# Side-chain requirements of a minibinder directed at ribonuclease VapC

The target was VapC, a ribonuclease of bacterial toxin–antitoxin systems. The site was a largely helical surface in which leucines, alanines and a glycine lay among acidic side chains.

Target sequence: MPRMSARAFIDSNIVLYLLSADVTKADRAEAVIAAGGVVSVQVLNEVTNVARRKLRMAWAETDELIAGLRSACAVEPLTLQTHDTGRRLAARYGLSVYAAMIASAALLAGCDRLFSEDMQHGLLLDRQLRVCNPFIAPS

Starting sequence of the 89-residue minibinder: NKVQEYKENYENLARRREAAVANFEEVYEALQAARAAGGSPANRERVEELEEALSLATAIVLLLHFRMGLTLVMLAEEIERRLATGEPN

In silico complex, binder last:
Amino acid sequence: MPRMSARAFIDSNIVLYLLSADVTKADRAEAVIAAGGVVSVQVLNEVTNVARRKLRMAWAETDELIAGLRSACAVEPLTLQTHDTGRRLAARYGLSVYAAMIASAALLAGCDRLFSEDMQHGLLLDRQLRVCNPFIAPS
Amino acid sequence: NKVQEYKENYENLARRREAAVANFEEVYEALQAARAAGGSPANRERVEELEEALSLATAIVLLLHFRMGLTLVMLAEEIERRLATGEPN
């Protein structure tokens, strides 16, 4: 059996490919999400904002999207600890502030993988969290 | 052309959603049967496995439903854009 702590964190840019006309990446993003994992509240916020403002989706449709994500994924809260850890990661690893905040949420959730397109594939953070780009290297 | 591509993607998503709904129904029925079968350790493990499978099946149906809706929005917008610019298809 896999370990109870073997969980994957999913970056917002992966989830946002569900909203893309690129069918191949949308299919891959769907598969990553449907395998389950963890997202931050920030991911839900970003998805909601894009759905509402960029795509002009009605609230009923936006609610359905969020329900699907929440059915597939656990949601990690954002705390002062998330922010503080994120600043340390940004400084130590030279990450953008937003990438570091996502990595921080993943670490605090106890994940061992982070699915992201924006960070270097294979990067290992704090000897715990390995960054994986799902569009160039399937699991 | 984008109009035809969106139509084809919508039809493919619809077929996948139909299959996903059938799978959801199978998992739901299996879960109800397992819950009725009692509390042995083996059966409790089976119930937990089916609950996880139902969560996954639910997520797939909802995500396909969302993608179908998004594809219709993209199709409608492309048709409107072509009418506004006079472009065929």

All structures and binding effects described here came from computation rather than measurement. The binder met the site mainly through its second helix. Each mutant was made from the working design, meaning the best design up to that point, and was compared with it. Mutations always refer to the binder.

(1) The p.Leu63Asp mutation replaced a second-helix leucine that lightly touched target Leu18, Ile33, Gly68 and Leu69. Predicted affinity, relative to the working design, was far lower. No reliable bound arrangement emerged, probably because a carboxylate is costly to bury among nonpolar residues. Leucine was retained.

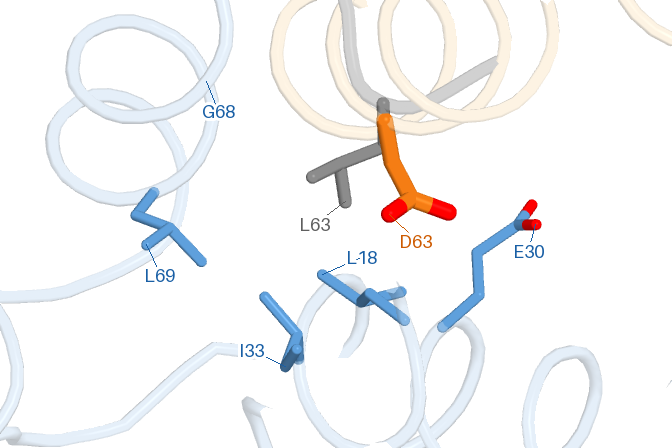
Close-up of p.Leu63Asp overlaid on the earlier pose, with the old side chain gray, the new one orange, and target Leu18, Glu30, Ile33, Gly68 and Leu69 blue. Each close-up shows one of several predicted models, with close polar atoms joined by dashes; the text counts only contacts that most of the models share.

(2) In p.Arg67His, the second helix lost an arginine that rested on target Ala26 and formed salt bridges with Asp27 and Glu30. The mutant was expected to bind less avidly than the working design and was set aside. Its placement was uncertain, but histidine, shorter and mostly uncharged, presumably could not sustain those bridges.

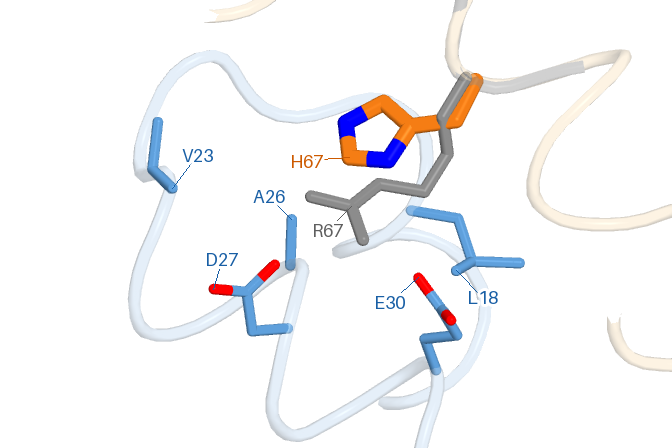
The p.Arg67His mutation overlaid on the earlier pose, near target Ala26, Asp27 and Glu30.

(3) The p.Ser55Leu mutation removed a second-helix hydroxyl that hydrogen-bonded to the backbone of target Ser71. According to the prediction, the variant bound about as well as the working design. Leu55 only grazed Ser71, while binder Leu56 gained packing against target Ala72, perhaps offsetting the lost bond. Serine was kept.

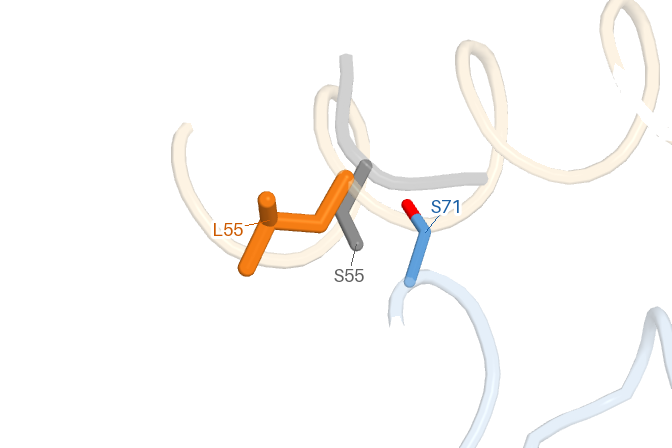
The p.Ser55Leu mutation beside target Ser71.

(4) The p.Ala59Thr + p.Phe66Asp mutant altered two second-helix residues: Ala59 lay against target Ser71 and Ala72, and Phe66 against target Leu19, Met57 and Leu65. Introducing the pair greatly decreased predicted affinity, and it was rejected. The complex could not be modelled with confidence. Charge in a hydrophobic patch and crowding by the branched threonine were both plausible causes.

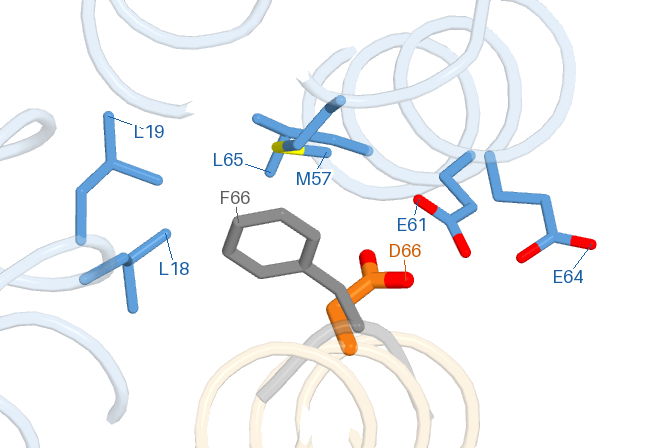
The p.Phe66Asp mutation overlaid on the earlier pose, near target Leu19, Met57 and Leu65.

(5) In p.Ser55Trp + p.Thr58His, aromatic rings replaced two second-helix residues, the serine bonded to the backbone of target Ser71 and a threonine that brushed the same residue. Computed affinity was lower than that of the working design, which was retained. The new contacts were uncertain, although two larger side chains may have crowded this part of the interface.

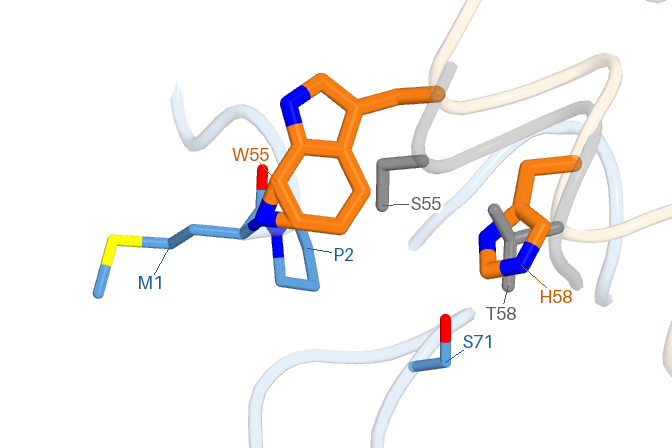
The p.Ser55Trp + p.Thr58His mutations with target Met1, Pro2 and Ser71.

(6) The p.Glu26Arg mutation reversed the charge of a first-helix residue that had no persistent target contact. The mutant was expected to bind much as the working design did and was not adopted. Arginine likewise found no lasting partner, suggesting that this position lay too far from the acidic site for its charge to matter.

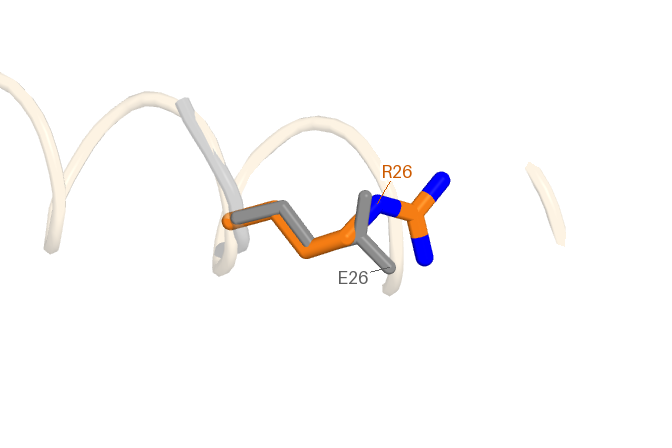
The p.Glu26Arg mutation, with no target residue near enough to be drawn.

(7) The p.Arg16Asn + p.Ala59Ser mutant changed the first-helix arginine that formed salt bridges with target Asp27 and Glu30, along with the alanine seated on target Ser71 and Ala72. According to the prediction, it bound far worse than the working design, and it was discarded. No dependable model of the complex resulted. Loss of charge pairing, a hydroxyl in a close-packed position, or both could have been responsible.

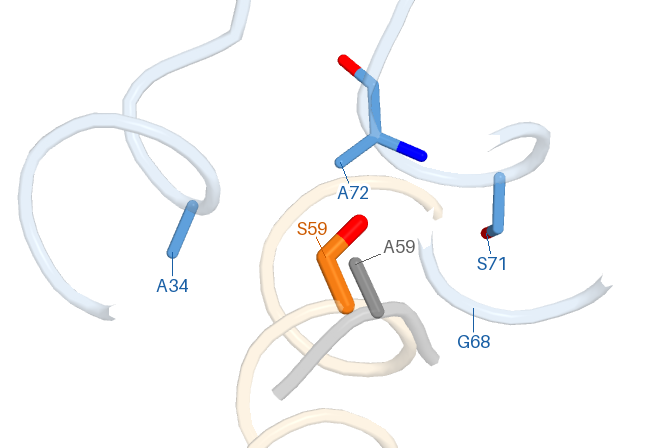
The p.Ala59Ser mutation overlaid on the earlier pose, among target Ala34, Gly68, Ser71 and Ala72.

(8) In p.Ala22Glu + p.Ser55Glu, glutamates replaced a first-helix alanine without stable target contact and the serine bonded to target Ser71. Introducing them decreased predicted affinity, so neither was kept. The binding geometry was unresolved, but added negative charge may have been unfavorable against an already acidic surface.

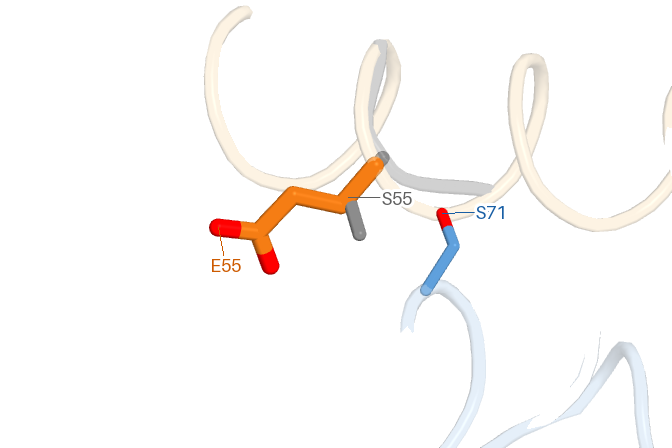
The p.Ser55Glu mutation overlaid on the earlier pose, beside target Ser71.

(9) The p.His65Asn mutation replaced a second-helix histidine in marginal contact with target Glu64. Predicted affinity was far higher, and this mutant became the working design. Asn65 also touched Glu64 only lightly, while binder Leu56 gained packing on target Ala72. These contacts did not explain so large an effect, though the smaller amide may have let the helix settle more favorably.

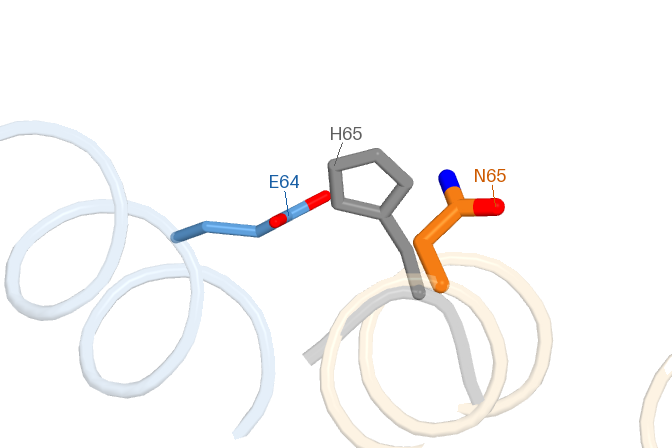
The p.His65Asn mutation beside target Glu64.

(10) In p.Asn65Lys, the asparagine that skimmed target Glu64 gave way to a long, positively charged side chain. The mutant was expected to bind far less avidly than the working design, so Asn65 stayed. Lysine nevertheless formed a salt bridge with Glu64. The cost of accommodating and desolvating it may have outweighed that pairing, consistent with a preference for a compact, neutral residue.

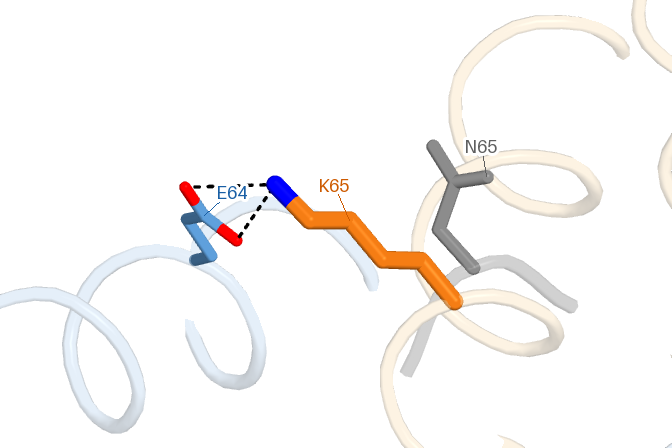
The p.Asn65Lys mutation beside target Glu64.

(11) The p.Glu52Val + p.Met74Trp mutant changed widely separated second-helix residues: Glu52 had no sustained target contact, whereas Met74 leaned on target Ala21. Introducing the pair increased predicted affinity, and both mutations were carried forward. Val52 remained without a steady partner, but Trp74 spread across target Leu19, Ser20 and Ala21. Broader packing by the indole ring was a plausible contribution, as was removal of a negative charge, and the two were not separated.

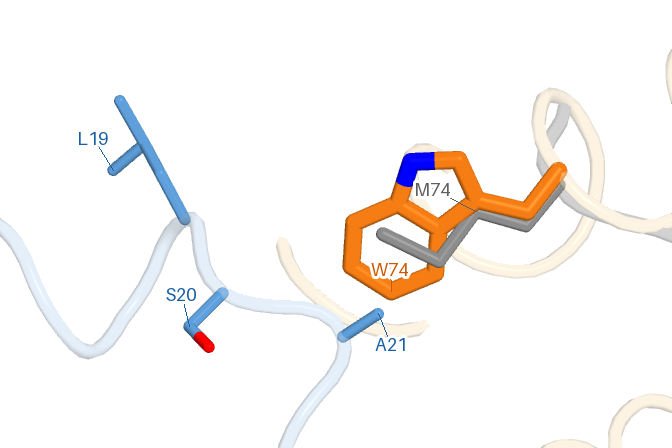
The p.Met74Trp mutation with target Leu19, Ser20 and Ala21.

(12) The p.Ile60Leu mutation exchanged a second-helix isoleucine, which packed against target Ala34, for its isomer. According to the prediction, the variant bound better than the working design, which it replaced. Leu60 lay against target Glu30 instead. Moving the branch point away from the backbone may have improved the fit to the aliphatic part of that glutamate, and leucine also generally favors helices.

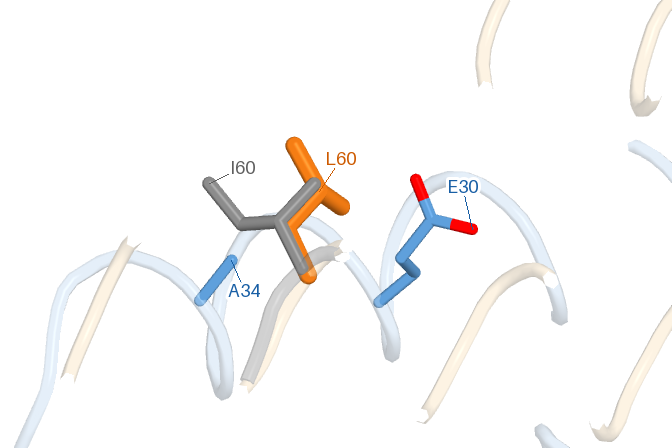
The p.Ile60Leu mutation with target Glu30 and Ala34.

(13) The p.Thr58His mutation, now made alone, replaced the threonine that brushed target Ser71. Computed affinity was similar to that of the working design, and threonine was kept. Histidine made equally slight contact with Ser71. This tolerance suggested that Trp55, or the combination of rings, had impaired mutant 5, although the background had since changed.

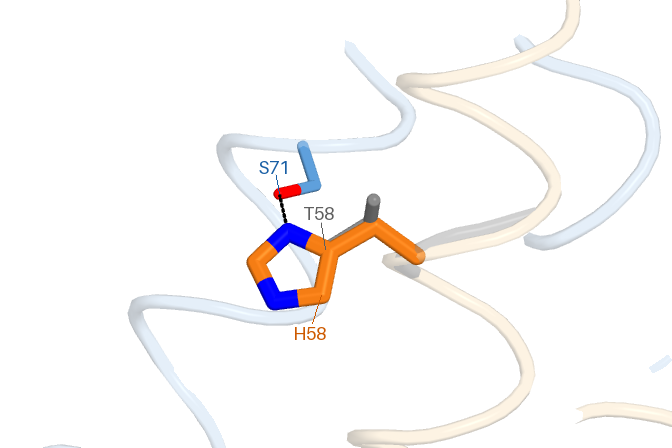
The p.Thr58His mutation beside target Ser71.

(14) The p.Leu63Gln + p.Asn65Trp mutant altered a leucine that by now packed against target Ile33 and Gly68, and an asparagine that now hydrogen-bonded to target Glu64. It was expected to bind far less avidly than the working design and was rejected. Gln63 lay against target Leu18 and Ile33, while Trp65 scarcely reached Glu64. Binder Arg67 gained packing on target Leu18, but binder Leu62 and Phe66 lost theirs on target Ala67 and Leu19, respectively. A buried amide, a bulky indole, or both may have shifted the helix.

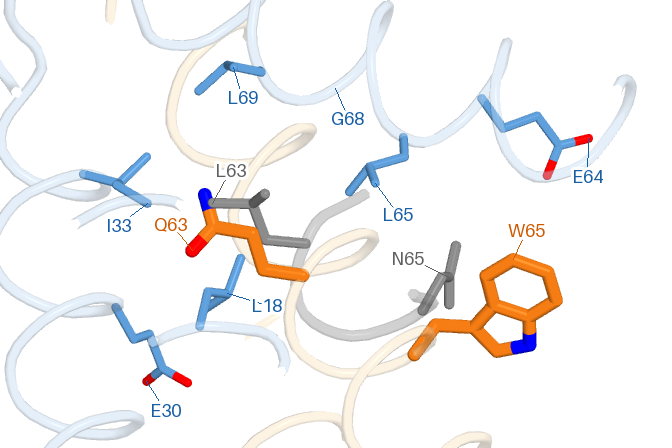
The p.Leu63Gln + p.Asn65Trp mutations near target Leu18, Ile33, Glu64 and Gly68.

(15) In p.Thr58Lys, a positive charge replaced the threonine in glancing contact with target Ser71. Introducing it left predicted affinity essentially unchanged, and the working design stood. Lysine also only grazed Ser71, although binder Asn65 gained packing against target Glu64. The similar results for threonine, histidine and lysine implied a permissive position at the rim of the interface.

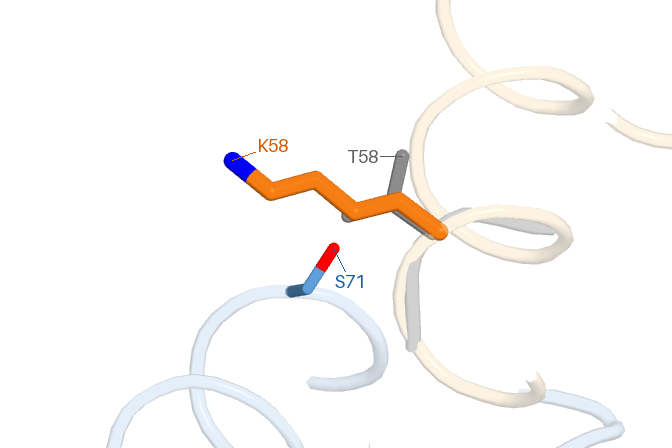
The p.Thr58Lys mutation beside target Ser71.

(16) The p.Leu62Asn mutation replaced a second-helix leucine that covered target Ala67 and Gly68. Modelled affinity was lower than that of the working design, so leucine remained. Asn62 made only faint contact with target Gly68 and Ser71. Alanine and glycine leave a shallow surface on a helix, which the larger, nonpolar leucine probably filled better.

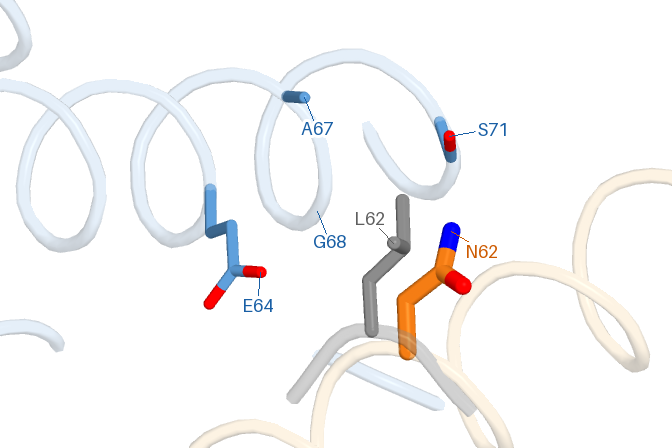
The p.Leu62Asn mutation with target Glu64, Ala67, Gly68 and Ser71.

(17) In p.Leu63Gln + p.Arg67Val, the leucine on target Ile33 and Gly68 was changed together with the arginine that packed against target Ala26 and Asp27 and formed salt bridges with Asp27 and Glu30. The mutant was expected to bind far less avidly than the working design and was discarded. It could not be placed reliably on the target. Polarity at position 63 and loss of charge at 67 may both have contributed, in keeping with mutants 1 and 2.

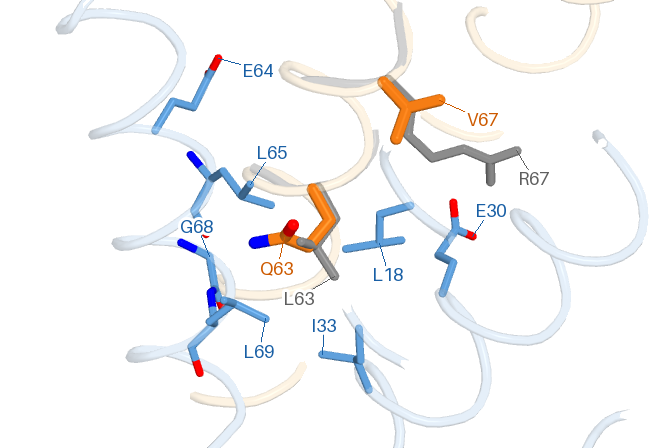
The p.Leu63Gln + p.Arg67Val mutations overlaid on the earlier pose, near target Leu18, Glu30, Ile33 and Gly68.

(18) The p.Tyr6Phe mutation removed the hydroxyl from a first-helix tyrosine that lightly touched target Ala21. According to the prediction, the variant bound about as well as the working design, and it was not adopted. Phenylalanine made no persistent target contact, suggesting that the original contact had contributed little.

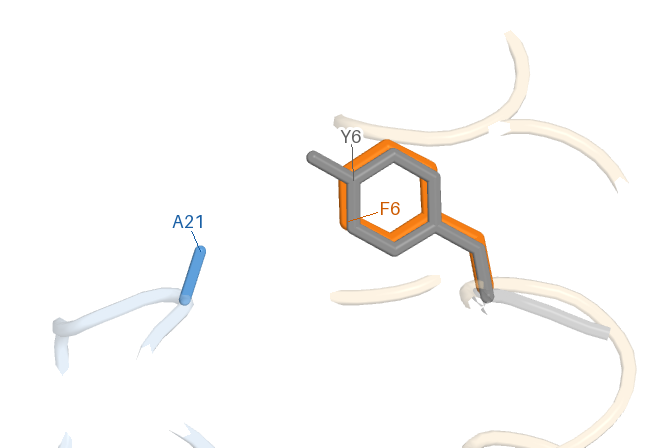
The p.Tyr6Phe mutation beside target Ala21.

The best design overall was mutant 12, which carried p.Glu52Val + p.Ile60Leu + p.His65Asn + p.Met74Trp. It was predicted to bind far better than the starting design, and its interface was modelled with confidence.

Final sequence: NKVQEYKENYENLARRREAAVANFEEVYEALQAARAAGGSPANRERVEELEVALSLATALVLLLNFRMGLTLVWLAEEIERRLATGEPN

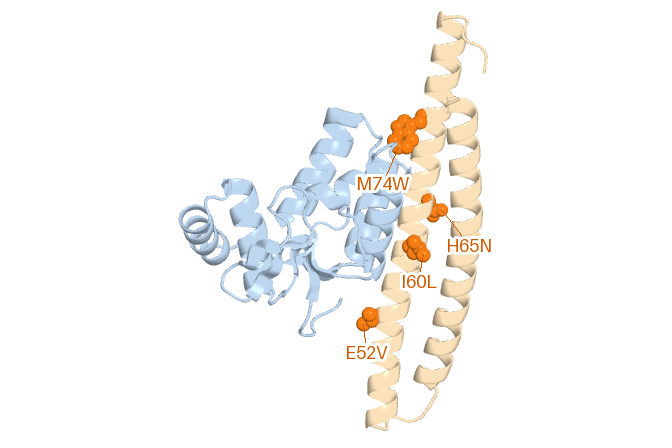
The whole final complex, with the target pale blue, the binder pale orange, and side chains that differ from the start shown as orange spheres.

Taken together, the predictions favored a second helix with a nonpolar face matched to the relief of the target. Binder Ala59 fitted against target Ser71 and Ala72, Leu62 covered target Ala67 and Gly68, Leu63 met target Ile33 and Gly68, and Phe66 occupied the patch of target Leu19, Met57 and Leu65. Leucine was preferred to isoleucine at binder position 60. Binder Leu56, Leu64 and Leu70 extended this face but were not varied, and the broad ring of Trp74 was favored jointly with Val52.

Among polar residues, the predictions favored arginines at binder positions 16 and 67, opposite target Asp27 and Glu30, although only Arg67 was tested alone. At binder position 65, a compact, neutral asparagine beside target Glu64 was strongly preferred to histidine or lysine. Binder positions 6, 26 and 58 tolerated the single substitutions tried, and 55 accepted leucine. The changes to avoid, on these predictions, were polar residues at 62 or 63, loss of arginine at 67, and long or bulky residues at 65. Paired mutations also cautioned, less conclusively, against enlarging Ala59, placing aspartate at 66, or placing tryptophan or glutamate at 55.